An antibody Fv against a molybdopterin synthase sulfur carrier subunit

The binder covers a face of short strands and neighbouring loops on the molybdopterin synthase sulfur carrier subunit from a Chloroflexota bacterium. This surface mixes acidic side chains, small hydrophobic patches and exposed backbone. All structures and all shifts in binding described here come from computation, and none is an experimental measurement.

Target sequence: MACVYIPSLMQKLSNGISQIEVDGQNVREVIDNLDLKFPGIKDKLVENKGPIPKLKSSISVAVDGQITNVGLIQKISPNCEIHFLPAIAGGS

Starting design: VH: EVQLQESGAELMKPGASVKISCKATGYTKGVHPIEWIKQRPGHSLEWIGEIYAQIGLPYYNEKVKGKVTFTADASSNTAYMQLSSLTSEDSAVYYCAREKRSKIYWGQGTTLTVSS VL: DIELTQSPATLSVTPGDSVSLSCRASQSVDKFLHWYQQKSHESPRLLIKYATELVSGIPSRFSGSGSGTDFTLSINSVETEDFGVYFCQQTYVLPKTFGGGTKLDIK

Binder residues are marked HC (heavy chain) or LC (light chain), and target residues carry no chain label. Numbering is sequential along each chain and follows no antibody scheme. At the start, the light chain lies along target Gly16 to Glu21, while the heavy chain covers Tyr5, Ser8, Asp64 to Ile67 and Glu81 to Ile88. The starting design is the first running best.

Round 1. The binder is altered by LC Lys31Glu and LC Tyr92Glu, and its predicted grip on the target loosens greatly. LC Lys31, in CDR-L1, forms a salt bridge with target Glu21, while LC Tyr92, in CDR-L3, rests on Ile17 and hydrogen bonds to Ser18 through its backbone. The variant has no reliable pose, so its contacts are unknown. An acid facing Glu21 would plausibly turn attraction into repulsion, and a charge beside Ile17 may also be costly. Neither change is kept.

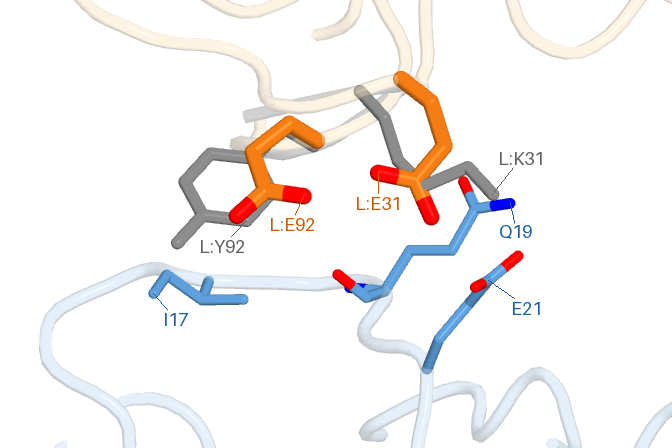
LC Tyr92Glu and LC Lys31Glu with target Ile17, Gln19 and Glu21; in the close-ups, old side chains are gray, new ones orange and target residues blue. Throughout, dashed lines are the polar contacts of just the one model drawn; the text goes by what most predictions agree on, which may be fewer bonds.

Round 2. HC Ile55Pro with LC Tyr50Phe gives a predicted affinity about level with the running best. In CDR-H2, HC Ile55 lies against target Leu85 and Ile88, and proline keeps only Ile88. In CDR-L2, removing the hydroxyl of LC Tyr50 ends its hydrogen bond to Gln19, which the phenylalanine merely grazes. Both lost contacts seem dispensable, although opposing effects could be cancelling. The running best stands.

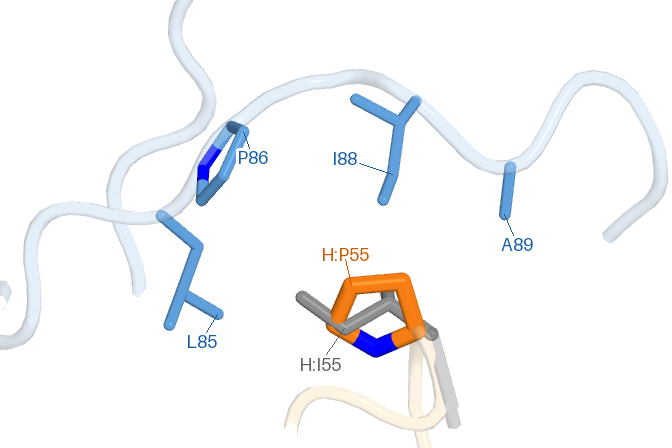
HC Ile55Pro with target Leu85, Pro86, Ile88 and Ala89.

Round 3. Should LC Leu94Asn be made, recognition of the target is predicted to improve. The leucine, in CDR-L3, simply leans on target Ser18. Asparagine keeps that contact and adds a hydrogen bond to the serine, while its backbone pairs with that of Gly16. A small amide that can both donate and accept hydrogen bonds appears to suit this polar loop better than a hydrocarbon does. The change enters the running best.

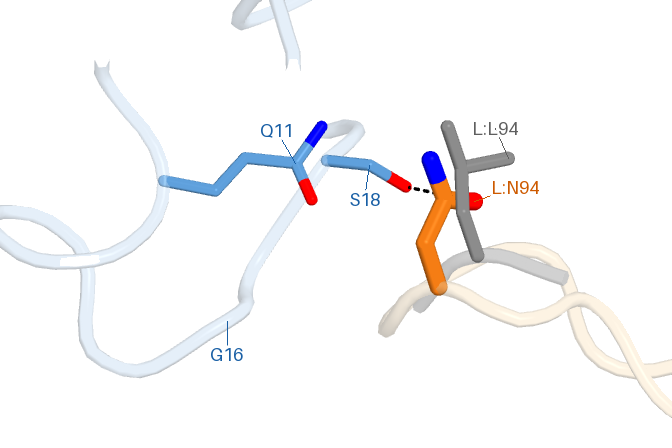
LC Leu94Asn with target Gln11, Gly16 and Ser18.

Round 4. Together, HC Tyr59Lys and LC Phe32Pro strongly destabilize the modelled complex. HC Tyr59, in CDR-H2, sits against target Ser8, and LC Phe32, in CDR-L1, covers Gln19 and Ile20. No dependable pose emerges for the variant. Two aromatic surfaces go at once, and proline may also distort its loop, so the loss cannot be pinned on either change. Both are dropped.

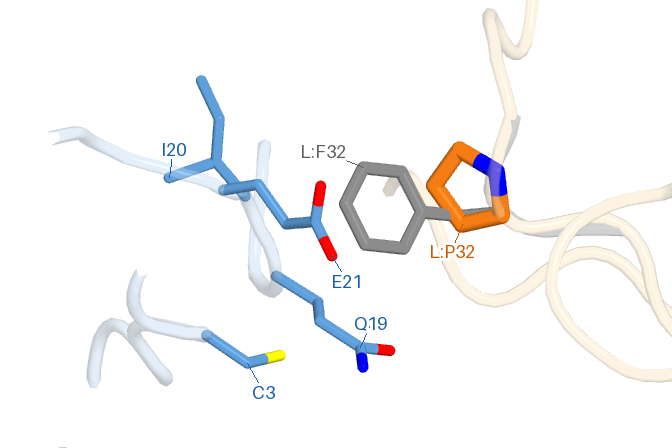
LC Phe32Pro, with the variant overlaid on the earlier design's pose, beside target Cys3, Gln19, Ile20 and Glu21.

Round 5. LC Tyr50Leu leaves the predicted grip on the target much as it was. The tyrosine's hydrogen bond to target Gln19 disappears, and the leucine only brushes Glu21. Read alongside round 2, this suggests that neither the hydroxyl nor the ring contributes much, perhaps because LC Thr91 also offers Gln19 a hydrogen bond. The running best keeps its tyrosine.

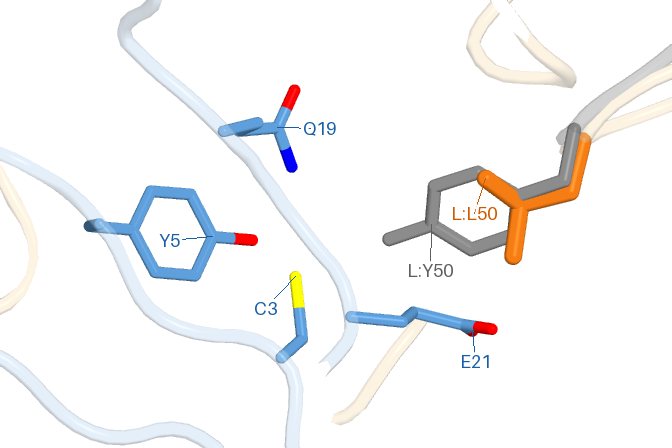
LC Tyr50Leu with target Cys3, Tyr5, Gln19 and Glu21.

Round 6. The variant with HC Pro33Tyr and HC Tyr52His shows a large loss of predicted affinity. HC Pro33, in CDR-H1, just reaches target His83, and HC Tyr52, in CDR-H2, lies across His83 and Leu85. The variant cannot be placed on the target with confidence. A bulky ring replacing the proline may crowd this spot or reshape the loop, and histidine offers Leu85 less hydrophobic surface, but these explanations are not tested apart. Neither change goes forward.

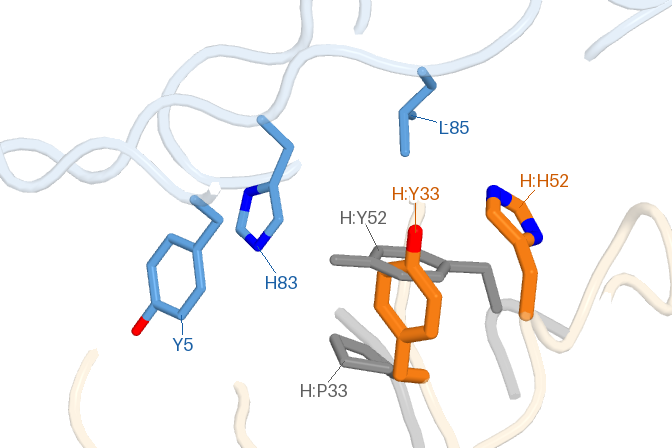
HC Tyr52His and HC Pro33Tyr with target Tyr5, His83 and Leu85.

Round 7. With HC His32Tyr and LC Tyr92His, recognition of the target is expected to improve. In CDR-H1, HC His32 hydrogen bonds to target Glu81; the longer tyrosine instead lies on Asp64 and Gly65 and bonds to their backbone. LC His92 preserves the Ile17 contact and the backbone pairing with Ser18, and now engages the backbone of Gln19 through both its main chain and its side chain. Nearby, HC Tyr52 gains a hydrogen bond to His83, while HC Val31 stops pressing on Gly65. Both new rings supply polar partners for target backbone, which plausibly explains the gain, though their shares are unknown. Both join the running best.

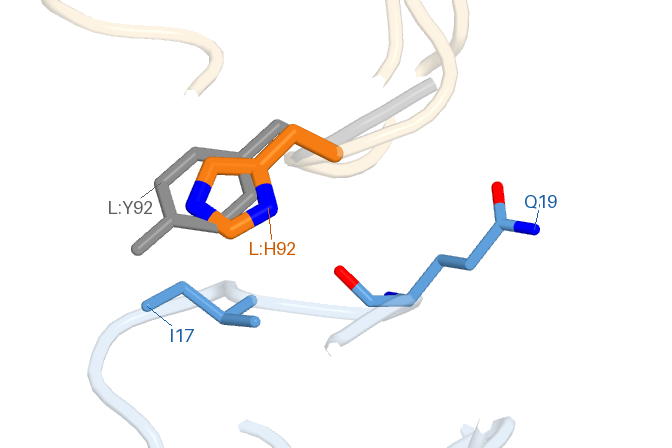
LC Tyr92His with target Ile17 and Gln19.

Round 8. HC Leu57Gly combined with LC His92Gln is predicted to destabilize the complex. HC Leu57, in CDR-H2, rests on target Pro86, and glycine has no side chain to hold that contact. LC Gln92 retains Ile17 and the main-chain bonds to Ser18 and Gln19, but lacks the histidine's side-chain bond to the Gln19 backbone. Either loss could account for the result, and added contact between LC Lys31 and Glu21 does not make up for them. The pair is set aside.

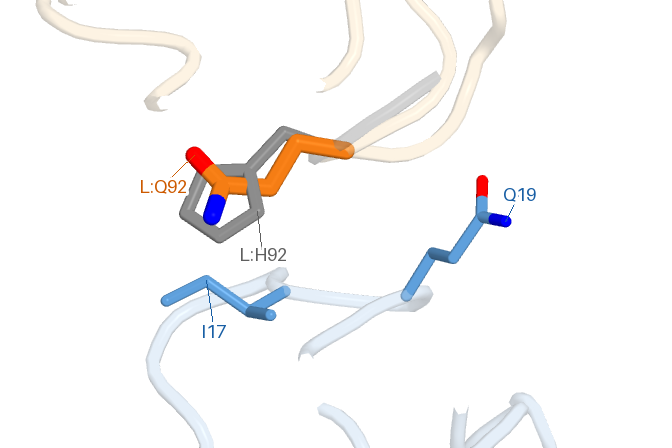
LC His92Gln with target Ile17 and Gln19.

Round 9. The binder is altered by LC Lys96Arg, and its computed grip on the target tightens. The lysine, in CDR-L3, has no persistent contact with the target, and the arginine only skims Tyr5 and Gln19. Such faint contacts do not explain the gain. The longer, flat-ended side chain may help fill the edge of the interface or steady the loops, but that is conjecture. The arginine is carried forward.

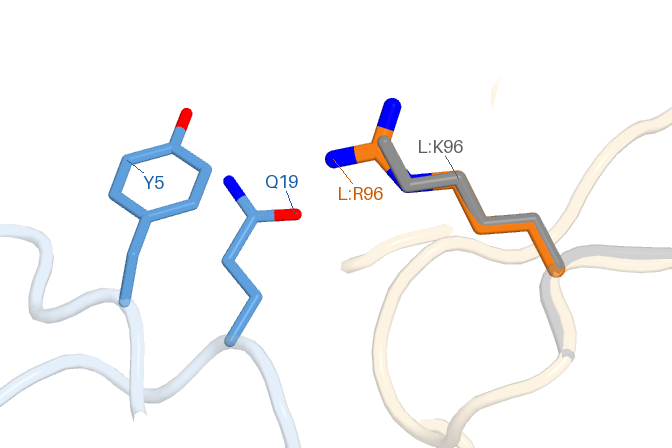
LC Lys96Arg with target Tyr5 and Gln19.

Round 10. HC Ile55Val yields near parity in predicted affinity. One methyl group shorter, valine no longer reaches target Leu85 but stays on Ile88, just as proline does in round 2. This isolated change supports the reading that the Leu85 contact adds little from this position, possibly because HC Tyr52 already covers that leucine. The running best retains isoleucine.

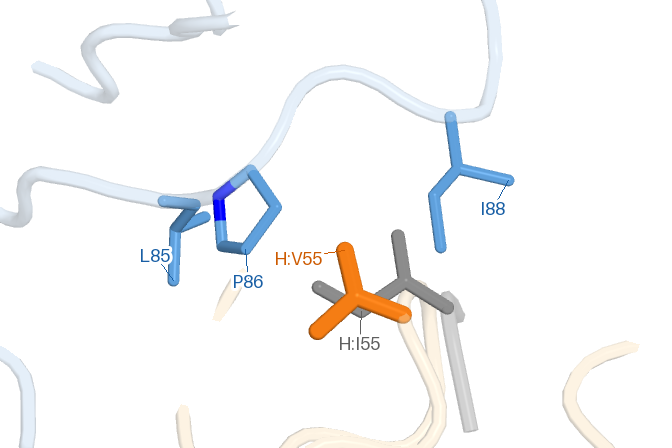
HC Ile55Val with target Leu85, Pro86 and Ile88.

Round 11. If HC Val31Ser is made, predicted recognition of the target deteriorates. Both residues pair with the backbone of target Gly65 from CDR-H1, but only valine packs against Ile67. HC Arg101, in CDR-H3, also loses its packing on Asp64, while HC Tyr32 picks up a hydrogen bond to Glu81. Since the backbone bond survives, the likely cost is the missing nonpolar contact, which a small hydroxyl side chain cannot replace. Valine stays.

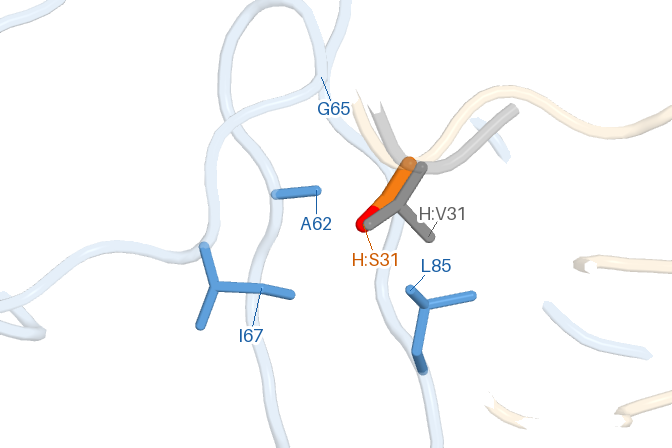
HC Val31Ser with target Ala62, Gly65, Ile67 and Leu85.

Round 12. LC Asn94Leu destabilizes the computed complex. The restored leucine touches target Gln11 and Ser18 and keeps the backbone pairing with Gly16, and LC Lys31 gains packing on Glu21. What disappears is the hydrogen bond to Ser18. This reversal of round 3 points to the side-chain amide, more than the Gly16 pairing, as the asparagine's advantage. Asparagine remains in the running best.

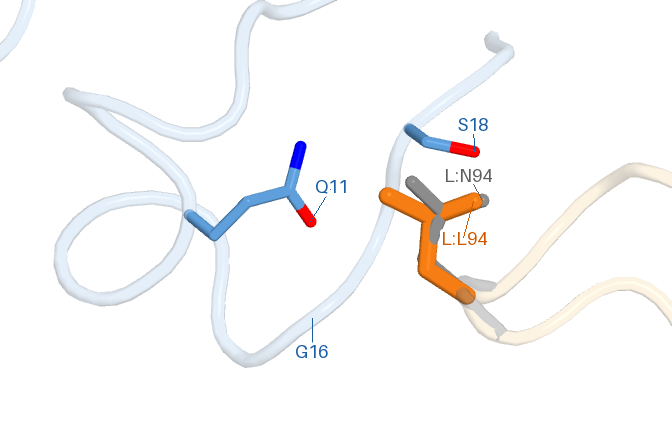
LC Asn94Leu with target Gln11, Gly16 and Ser18.

Round 13. HC Tyr32Ser and LC Arg96Trp loosen the predicted grip considerably. Serine is too short to reproduce the tyrosine's packing and hydrogen bonds at target Asp64 and Gly65, and hardly reaches the glycine. Tryptophan makes more contact than the arginine, settling on Tyr5 and bonding to Ser18, and some packing appears elsewhere, including LC Tyr50 on Cys3. CDR-H3, however, loses the hydrogen bond from HC Glu99 to Tyr5 and the salt bridge and packing between HC Arg101 and Asp64. The new contacts seem a poor trade for this polar network, whichever change disrupts it. Both are discarded.

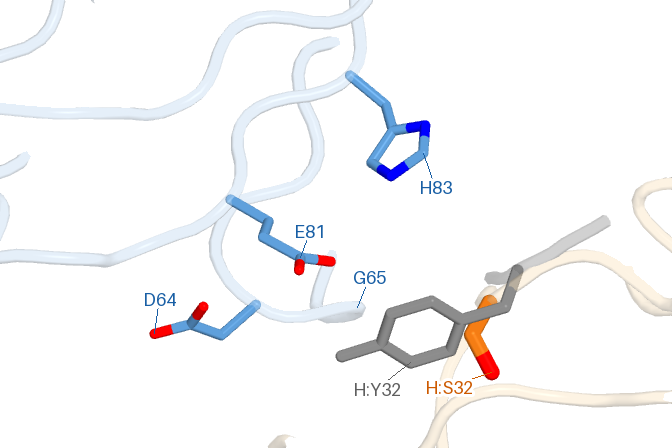
HC Tyr32Ser with target Asp64, Gly65, Glu81 and His83.

Round 14. HC Tyr32Asp with HC Leu57Ile brings a loss of predicted affinity. Isoleucine sits on target Pro86 as leucine does, whereas aspartate gives up the tyrosine's hold on Asp64 and Gly65 and finds no lasting partner. HC Arg101 loses its salt bridge to Asp64 and its backbone bond to Glu81. The aspartate is the likelier cause, being short and negative beside two target acids, although it is not tested alone. The running best is unchanged.

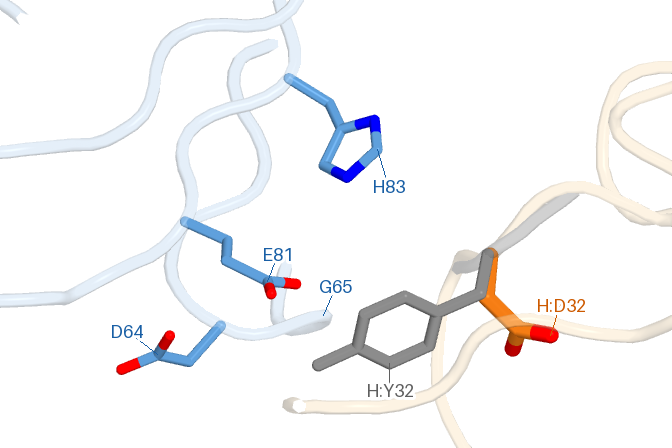
HC Tyr32Asp with target Asp64, Gly65, Glu81 and His83.

Round 15. Should HC Leu57Tyr and LC Val93Tyr be made, predicted recognition of the target improves. Where HC Leu57 meets only target Pro86, tyrosine spans Pro7, Leu85 and Pro86 and hydrogen bonds to both the side chain and the backbone of Ser8. LC Tyr93, in CDR-L3, covers Gly16 and Ile17 as the valine does. HC Tyr32 loses its packing on Asp64. The contacts suggest HC Tyr57 as the main contributor, its ring and hydroxyl matching a nonpolar patch with a polar rim, but no variant separates the two changes. Both are adopted.

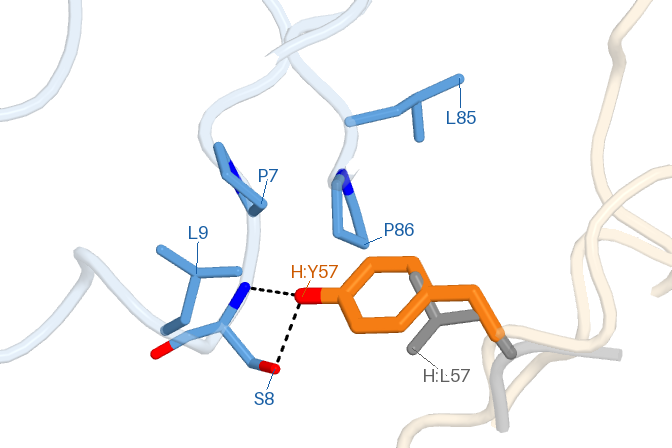
HC Leu57Tyr with target Pro7, Ser8, Leu9, Leu85 and Pro86.

The overall best design comes from round 15 and carries HC His32Tyr and Leu57Tyr, with LC Tyr92His, Val93Tyr, Leu94Asn and Lys96Arg. It is predicted to bind far better than the start, and its interface is modelled with confidence.

Final design: VH: EVQLQESGAELMKPGASVKISCKATGYTKGVYPIEWIKQRPGHSLEWIGEIYAQIGYPYYNEKVKGKVTFTADASSNTAYMQLSSLTSEDSAVYYCAREKRSKIYWGQGTTLTVSS VL: DIELTQSPATLSVTPGDSVSLSCRASQSVDKFLHWYQQKSHESPRLLIKYATELVSGIPSRFSGSGSGTDFTLSINSVETEDFGVYFCQQTHYNPRTFGGGTKLDIK

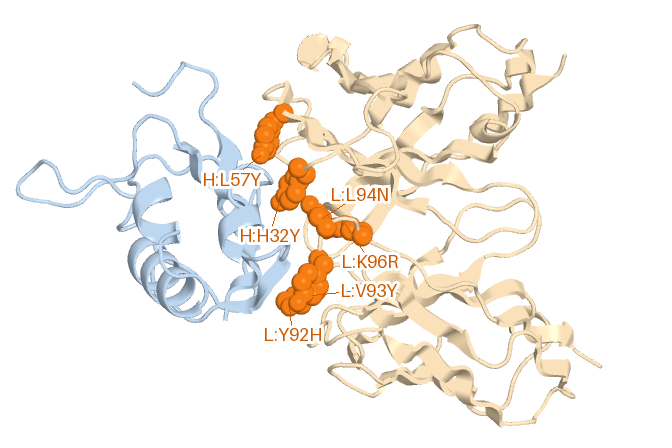
The whole final complex, with the target pale blue, the binder pale orange and the side chains that differ from the start as orange spheres.

Along target Gly16 to Gln19, the predictions favor a CDR-L3 that pairs with the backbone and adds polar side chains: LC Asn94 for Ser18 and, less certainly, LC His92 for the Gln19 backbone. They also prefer LC Arg96 to lysine, for unclear reasons. Around Asp64 to Ile67, they favor nonpolar HC Val31 and the long reach of HC Tyr32, with HC Arg101 engaging Asp64. On the patch formed by Pro7, Ser8, His83, Leu85 and Pro86, they favor rings bearing hydroxyls, as in HC Tyr52 and HC Tyr57. LC Tyr50 and HC Ile55 tolerate the nonpolar replacements tried.

The predictions argue against serine at HC 31 and leucine at LC 94. On the weaker evidence of paired changes, they also discourage acids facing target Glu21, Asp64 or Glu81, short side chains at HC 32 or HC 57, added bulk at HC 33 or LC 96, and giving up the rings of LC Phe32 and HC Tyr59.